The surface this nanobody covers on a bacterial CENP-V/GFA domain-containing protein is mostly loop. A turn of cysteine and glycines offers exposed backbone, neighboring strands present an arginine and a glutamine, and a glutamate lies near a short helical stretch.

The target sequence: MSADQIYTGSCLCGGIRYEIHGEIGPVLLCHCQRCRKANGTAYASNAPIKVSDFRITQGEHLLKKYSSTETTTRCFCSECAAPIISIKTDTPDLYRLRIGTLDTPLQQKPTQHIFVGSKAEWETICDDLPQYDTRP

The starting nanobody: EVQLVESGGGLVQAGGSLRLSCAASGFTFSAYAMYWYRQAPGKEREWVAAISRGGRTDYADSVKGRFTISRDNSKNTVYLQMNSLKPEDTAVYYCNVKVLFEGEGAEDYWGQGTQVTVSS

The predicted pose of the binder on its target:
């Protein structure tokens, strides 16, 4: 009865709108070079969500896909470039949400830094979160 | 301040046509997707049509082939051409945009609506 959390989000131009009907998993800060290039940032802020919980309510036709490797596909708005999700073949029931596109406030905080072995030389991590060269 | 003002509604016989307009102000119109929704008495508001900032369009199944959304960025206006109208199209039609203002987040804005009544 009260278990159904709904989060909403959108791209920068508002042409893509989505809903998440369920929980958002732990937020990870990923320093891998592909994440850095795909987002133009020092790291990506990602959280896993179930594919079955994710629904594009507007603008599915605007969502462009780019398969950056044989195992990773990145989805973004073709009209404003906002990255939305990424998909990995080894976890086909999960999307990795770019939490910066949420419109609903997210209460949880990042839990760890991964792929710190690829961290940008110009970035300094100043928190006390666990750091992993690849994964824990 | 974001304002959306719909016009062009009215009473029309089944099979007829109407053209709705939504004049927008208070934001950079050309940077955003625009939407039409409608709400019939006793029903939830439902999406009708969308037009992206780049002009790509999409429609609810119930109106495909009969309705056409368009935009004129020079006039800050979005249109809904409604042809082959049916009594089930009777509703208040609303213009909608989700606009991001720094510090406030992305918010939905709605017009006051314009009544469309299709008589059998």
């Amino acid at each position: 009865m009260s278990a159904d959390q709904i989060y909403t989000g959108s791209c920068l131009c508002g042409g893509i709108r989505y809903e998440i009907h369920g929980e958002i998993g732990p937020v990870l800060l990923c320093h891998c070079q592909r994440c850095r290039k795909a987002n133009g940032t020092a790291y990506a802020s990602n959280a896993p969500i179930k594919v079955s919980d994710f629904r594009i309510t507007q603008g599915e036709h605007l969502l462009k896909k780019y398969s950056s490797t044989e195992t990773t596909t990145r989805c973004f708005c073709s009209e404003c470039a906002a990255p939305i999700i990424s998909i990995k073949t080894d976890t086909p029931d999960l999307y990795r949400l770019r939490i910066g596109t949420l419109d609903t406030p997210l209460q949880q905080k990042p839990t760890q830094h991964i792929f710190v072995g690829s961290k940008a030389e110009w970035e300094t991590i100043c928190d006390d979160l666990p750091q992993y060269d690849t994964r824990p | 301040e974001v304002q959306l003002v719909e016009s062009g509604g009215g009473l029309v016989q089944a099979g007829g046509s109407l053209r709705l307009s939504c004049a927008a102000s208070g934001f950079t119109f050309s940077a955003y997707a625009m939407y039409w929704y409608r709400q019939a008495p006793g029903k939830e508001r439902e999406w009708v049509a969308a037009i992206s900032r780049g002009g790509r369009t999409d429609y609810a199944d119930s109106v495909k082939g009969r309705f056409t959304i368009s935009r004129d960025n020079s006039k800050n206006t979005v249109y809904l051409q409604m042809n082959s109208l049916k009594p089930e199209d009777t509703a208040v039609y609303y213009c909608n945009v989700k606009v991001l203002f720094e510090g406030e987040g992305a918010e939905d804005y709605w017009g006051q609506g314009t009544q469309v009544t299709v008589s059998s």

Numbering runs sequentially along each chain, not by an antibody scheme. At the start, the binder's CDR1 loop meets target Cys13, Gly14, Arg17 and Gln58, CDR2 covers His61, Leu62 and Glu79, and CDR3 gathers around Arg17.

All structures and effects here are computed rather than measured, so real binding may differ. Each step mutates the reference, meaning the best design so far.

## Step 1: Y35S and K98L

Do Y35S and K98L increase predicted binding, decrease it or leave it unchanged? They increase it, and the variant becomes the reference.

In CDR1, Tyr35 hydrogen-bonds to the target's Gly14 backbone and rests against Arg17 and Gln58. The smaller serine instead bonds to target Gln58, as does the binder's framework Tyr37. In CDR3, Leu98 gives up lysine's salt bridge to target Asp103 and lies against Gly14 and Arg17. Less crowding around the glutamine may help, as may a nonpolar neighbor for the arginine's stem, but neither mutation is tested alone.

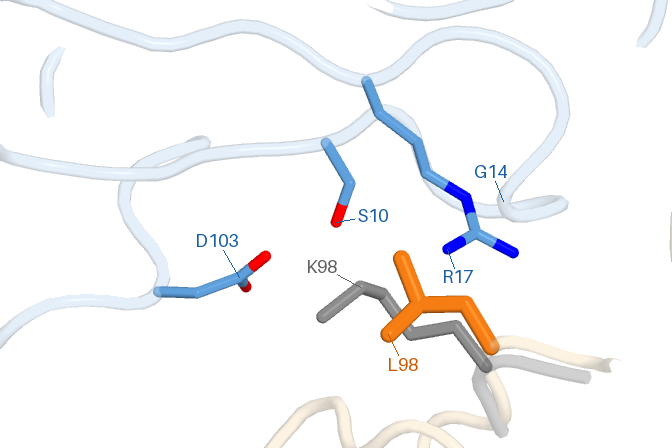
K98L beside target Ser10, Gly14, Arg17 and Asp103, with the old side chain gray, the new one orange and target residues blue. The close-ups each come from a single predicted structure, whose polar contacts are dashed; the discussion ignores those that don't recur across predictions.

## Step 2: R53W and T57K

How does the R53W and T57K variant compare with the reference? It is predicted to bind more weakly.

Tryptophan keeps the arginine's contacts with target Cys13 and Glu79, and binder position 57 still only grazes target His61. Their CDR2 neighbor Arg56, however, leaves target His61 for a salt bridge with Glu79, which may be a poor trade.

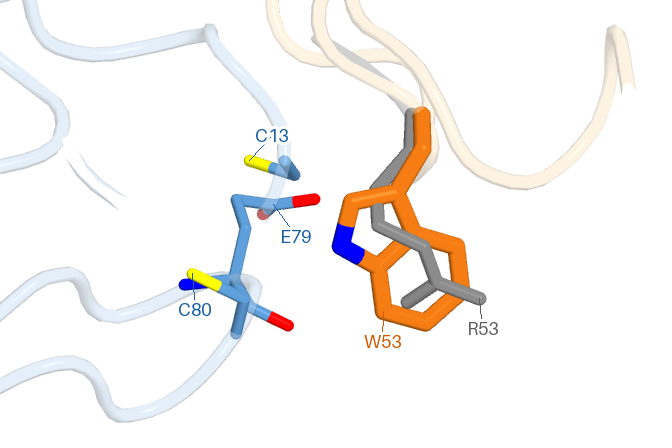
R53W with target Cys13, Glu79 and Cys80.

## Step 3: V97L and L98S

If we introduce V97L and L98S, does binding go down? Yes, predicted binding drops sharply.

In the reference's CDR3, Val97 hardly reaches target Arg17, while Leu98 lies against it and Gly14. Serine would offer much less nonpolar surface there, but the variant has no reliable modelled position in which to check this.

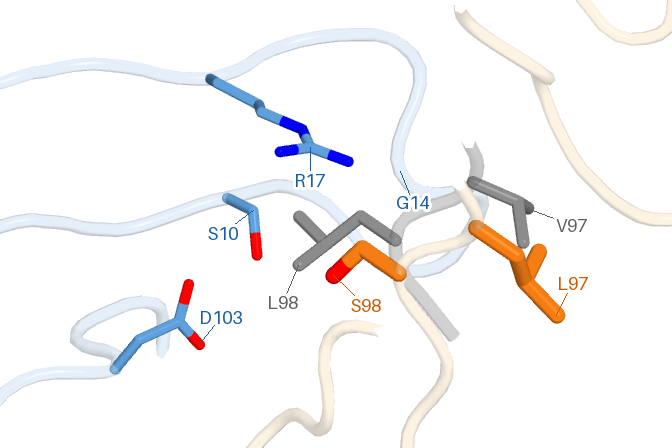
V97L and L98S near target Ser10, Gly14, Arg17 and Asp103.

## Step 4: Y32D and L98G

Would you expect Y32D and L98G to loosen the binder's hold? Yes, the modelled hold loosens greatly.

The mutations remove the CDR1 ring that covers target Cys13 and the leucine beside target Arg17. Stripping both patches could be costly, though how this variant would sit is uncertain.

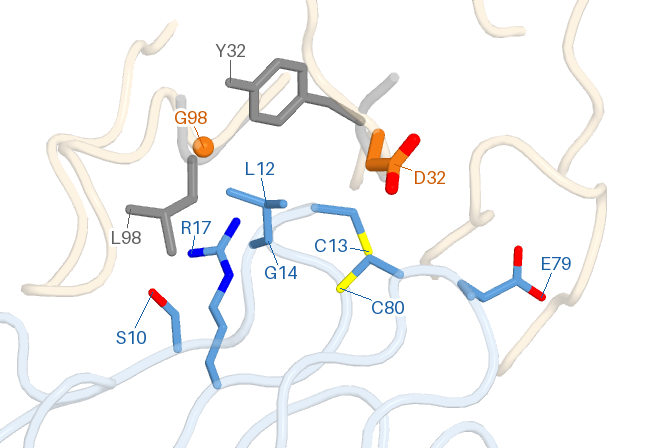
Y32D and L98G, laid onto the earlier design's pose, near target Cys13, Gly14 and Arg17.

## Step 5: A33G and L98F

Are A33G and L98F beneficial, detrimental or neutral? Detrimental, according to the prediction.

Gly33 keeps CDR1's backbone hydrogen bond with target Cys13, while Phe98 spreads over target Ser10, Arg17 and Asp103. Hydrogen bonds from binder Ser35 to target Gln58 and binder Asn96 to target Arg17 disappear. The bulky ring or the flexible glycine may be unsettling its neighbors.

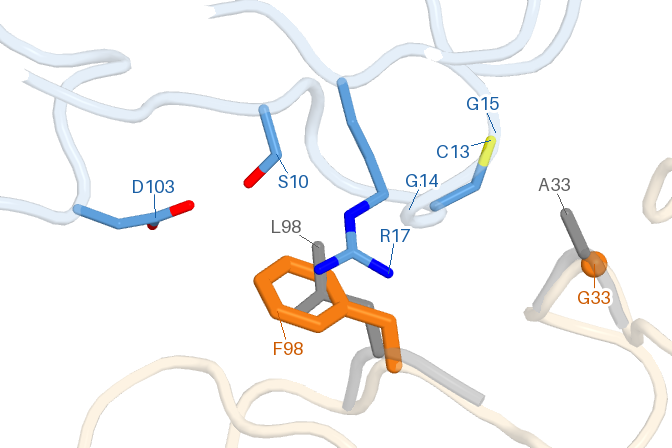
A33G and L98F among target Ser10, Cys13, Arg17 and Asp103.

## Step 6: T57W and L100M

Is binding higher, lower or unchanged with T57W and L100M? It is computed to be lower.

Like threonine, Trp57 in CDR2 only brushes target His61. Met100 in CDR3 makes fuller contact with target Leu12 than leucine does. These contacts do not explain the decline.

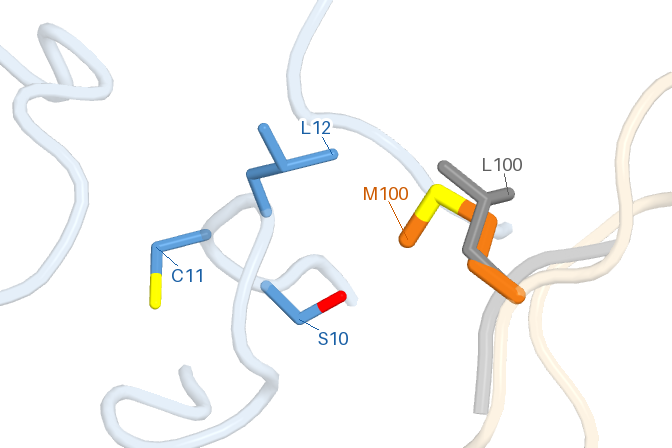
L100M beside target Ser10, Cys11 and Leu12.

## Step 7: R56Y and N96Y

How well does a variant with R56Y and N96Y bind? Far more weakly than the reference, the prediction says.

The binder's Arg56 lies along target His61 and Leu62, hydrogen-bonding to the His61 backbone and Ser78. Its Asn96 bonds to target Arg17. Rigid, bulky tyrosines probably cannot reproduce these links, although the variant cannot be placed with confidence.

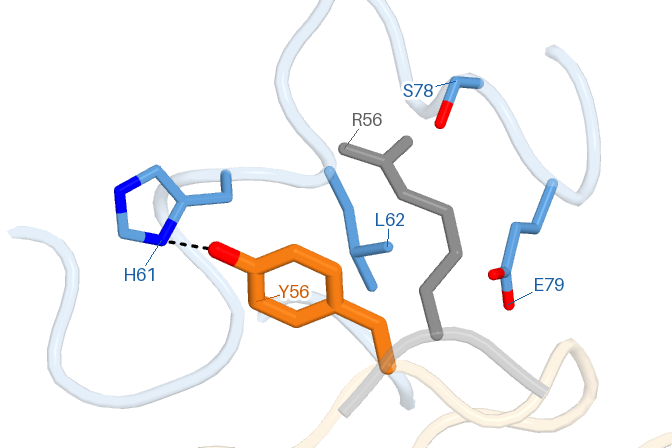
R56Y with target His61, Leu62, Ser78 and Glu79.

## Step 8: A31L and L98A

Does binding fall with A31L and L98A? Yes, it is expected to fall steeply.

Ala31 in CDR1 sits at the fringe of target Cys13, whereas shortening binder Leu98 removes atoms that meet target Gly14 and Arg17. That loss is a plausible cause, but no dependable arrangement of the complex emerges.

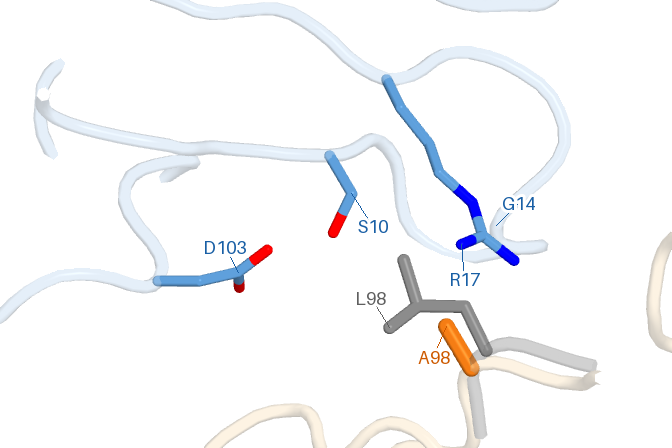
L98A near target Ser10, Gly14, Arg17 and Asp103.

## Step 9: A31L and L98G

Should A31L with L98G weaken the grip? Yes, the predicted grip weakens.

Leu31 stays marginal to target Cys13, and Gly98 scarcely reaches target Arg17, again suggesting lost packing. Yet glycine fares better than alanine does with the same partner mutation, so side-chain size cannot be the whole story.

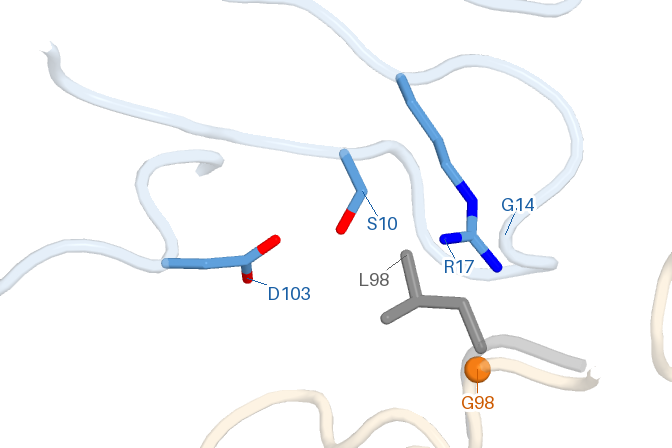
L98G near target Ser10, Gly14, Arg17 and Asp103.

## Step 10: S35Y and D58E

Do S35Y and D58E help, hurt or make no difference? They hurt predicted binding.

The restored Tyr35 hydrogen-bonds to target Arg17 and the Gly14 backbone, but lacks serine's bond to target Gln58. In CDR2, Glu58 meets target His61 as aspartate does, while Ser52 loses its packing against target Glu79. The result fits a preference for serine at binder position 35, though the longer acid could also be responsible.

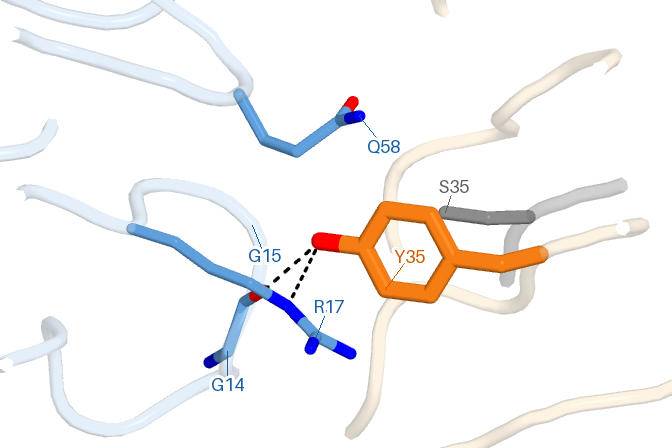
S35Y with target Gly14, Gly15, Arg17 and Gln58.

## Step 11: L100N and D108E

Do L100N and D108E raise binding, lower it or leave it alone? They raise it in the prediction, and both CDR3 mutations join the reference.

Where leucine only skims target Leu12, Asn100 nestles against it and hydrogen-bonds to its backbone. Glu108 preserves the salt bridge to target Arg17. An amide satisfying exposed backbone is an appealing explanation, but glutamate's longer reach may contribute.

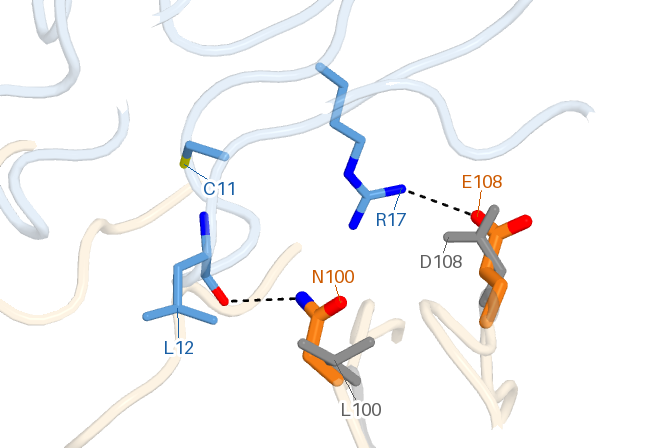
L100N and D108E with target Cys11, Leu12 and Arg17.

## Step 12: A33N and R53L

How does binding with A33N and R53L compare with the reference? It is modelled as weaker.

Asn33 retains the backbone bond to target Cys13, touches Gly14 and Gly15, and bonds to Gln58. Leu53 still contacts target Cys13 and Glu79 but loses arginine's bond to the Glu79 backbone. Losing that bond and a positive charge beside an acid may outweigh the gains.

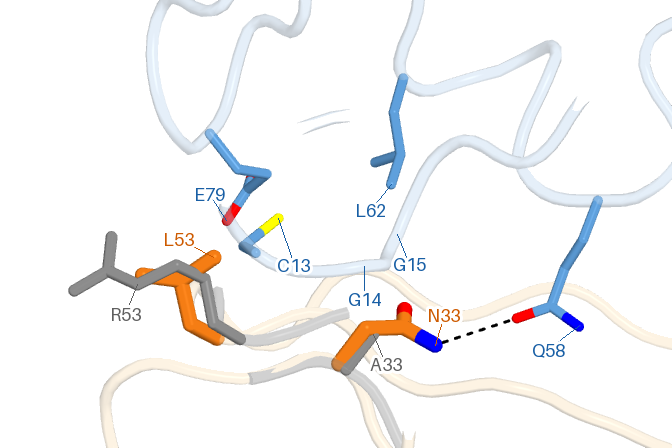
A33N and R53L among target Cys13, Gly14, Gly15, Gln58 and Glu79.

## Step 13: G54R and E104K

If we add G54R and E104K, does binding go down? No, predicted binding goes up, and this variant becomes the reference.

Arg54 in CDR2 keeps glycine's backbone hydrogen bond to target Glu79 and now also leans against that residue. Position 104 in CDR3 makes no lasting contact before or after. Binder Arg53 stops packing against target Cys13, and binder Leu98 against target Gly14. Both mutations make the binder more positive, which may suit the site's acidic residues.

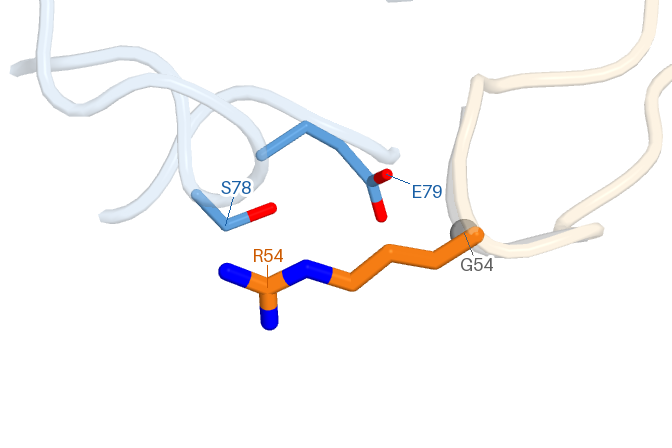
G54R beside target Ser78 and Glu79.

## Step 14: S52I and D58N

Would S52I and D58N loosen the hold? Yes, the computed hold is much looser.

In CDR2, Ser52 tucks against target Leu62 and Glu79, hydrogen-bonding to the latter, and Asp58 rests on target His61. Isoleucine adds bulk and lacks the hydroxyl, while asparagine removes a charge. Either could matter, and the variant's placement is too uncertain to say which.

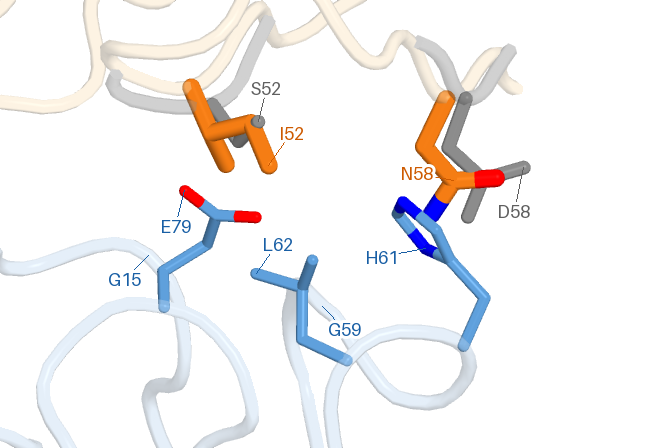
S52I and D58N near target His61, Leu62 and Glu79.

## Step 15: S35P and S52G

Is the pairing of S35P and S52G beneficial, detrimental or neutral? It is predicted to be strongly detrimental.

Pro35 touches target Gln58 without serine's hydrogen bond, and Gly52 loses target Leu62 and nearly all contact with Glu79. New bonds from the binder's Arg53 backbone to target Glu79 and its Asp58 to target His61 do not compensate, suggesting that one or both serine hydroxyls matter.

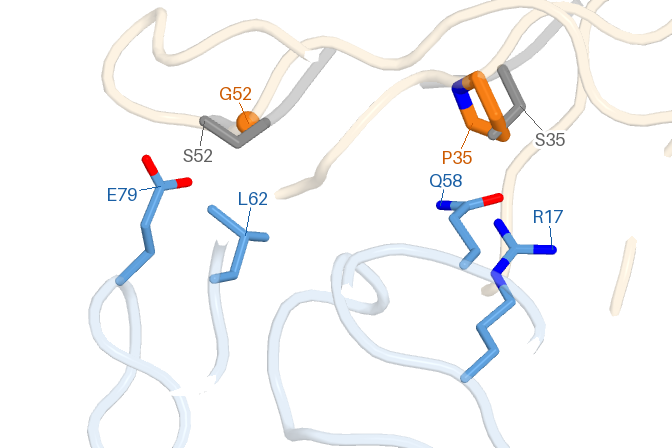
S35P and S52G with target Arg17, Gln58, Leu62 and Glu79.

## What this target wants

The best design comes from step 13 and carries Y35S, G54R, K98L, L100N, E104K and D108E. Its interface is confidently modelled, and it is predicted to bind far better than the starting nanobody.

Its sequence: EVQLVESGGGLVQAGGSLRLSCAASGFTFSAYAMSWYRQAPGKEREWVAAISRRGRTDYADSVKGRFTISRDNSKNTVYLQMNSLKPEDTAVYYCNVLVNFEGKGAEEYWGQGTQVTVSS

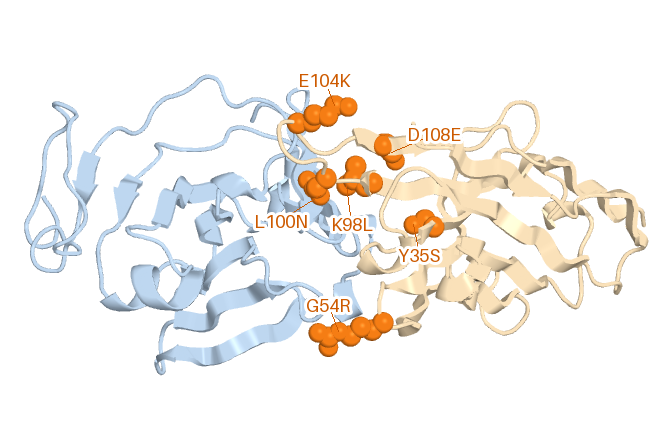
The whole final complex, with the target pale blue, the binder pale orange and side chains that differ from the start as orange spheres.

Because the mutations come in pairs, individual preferences remain inferences. In CDR1, the predictions favor a Tyr32 ring and Ala33 backbone against target Cys13, with a small, polar Ser35 joining framework Tyr37 and Trp47 around target Gln58. In CDR2, they favor a compact hydroxyl at 52 and arginines at 53 and 54 around target Glu79, with Arg56 and Asp58 meeting target His61. In CDR3, they favor surrounding target Arg17 with an amide at 96, a medium-sized nonpolar leucine at 98 and an acid at 108, while Asn100 reaches the target's Leu12 backbone.

On the binder, the predictions argue against shrinking Leu98 or making it aromatic, removing the hydroxyls at 35 and 52, replacing the arginines at 53 and 56 with hydrophobic or aromatic residues, and adding bulk at 57.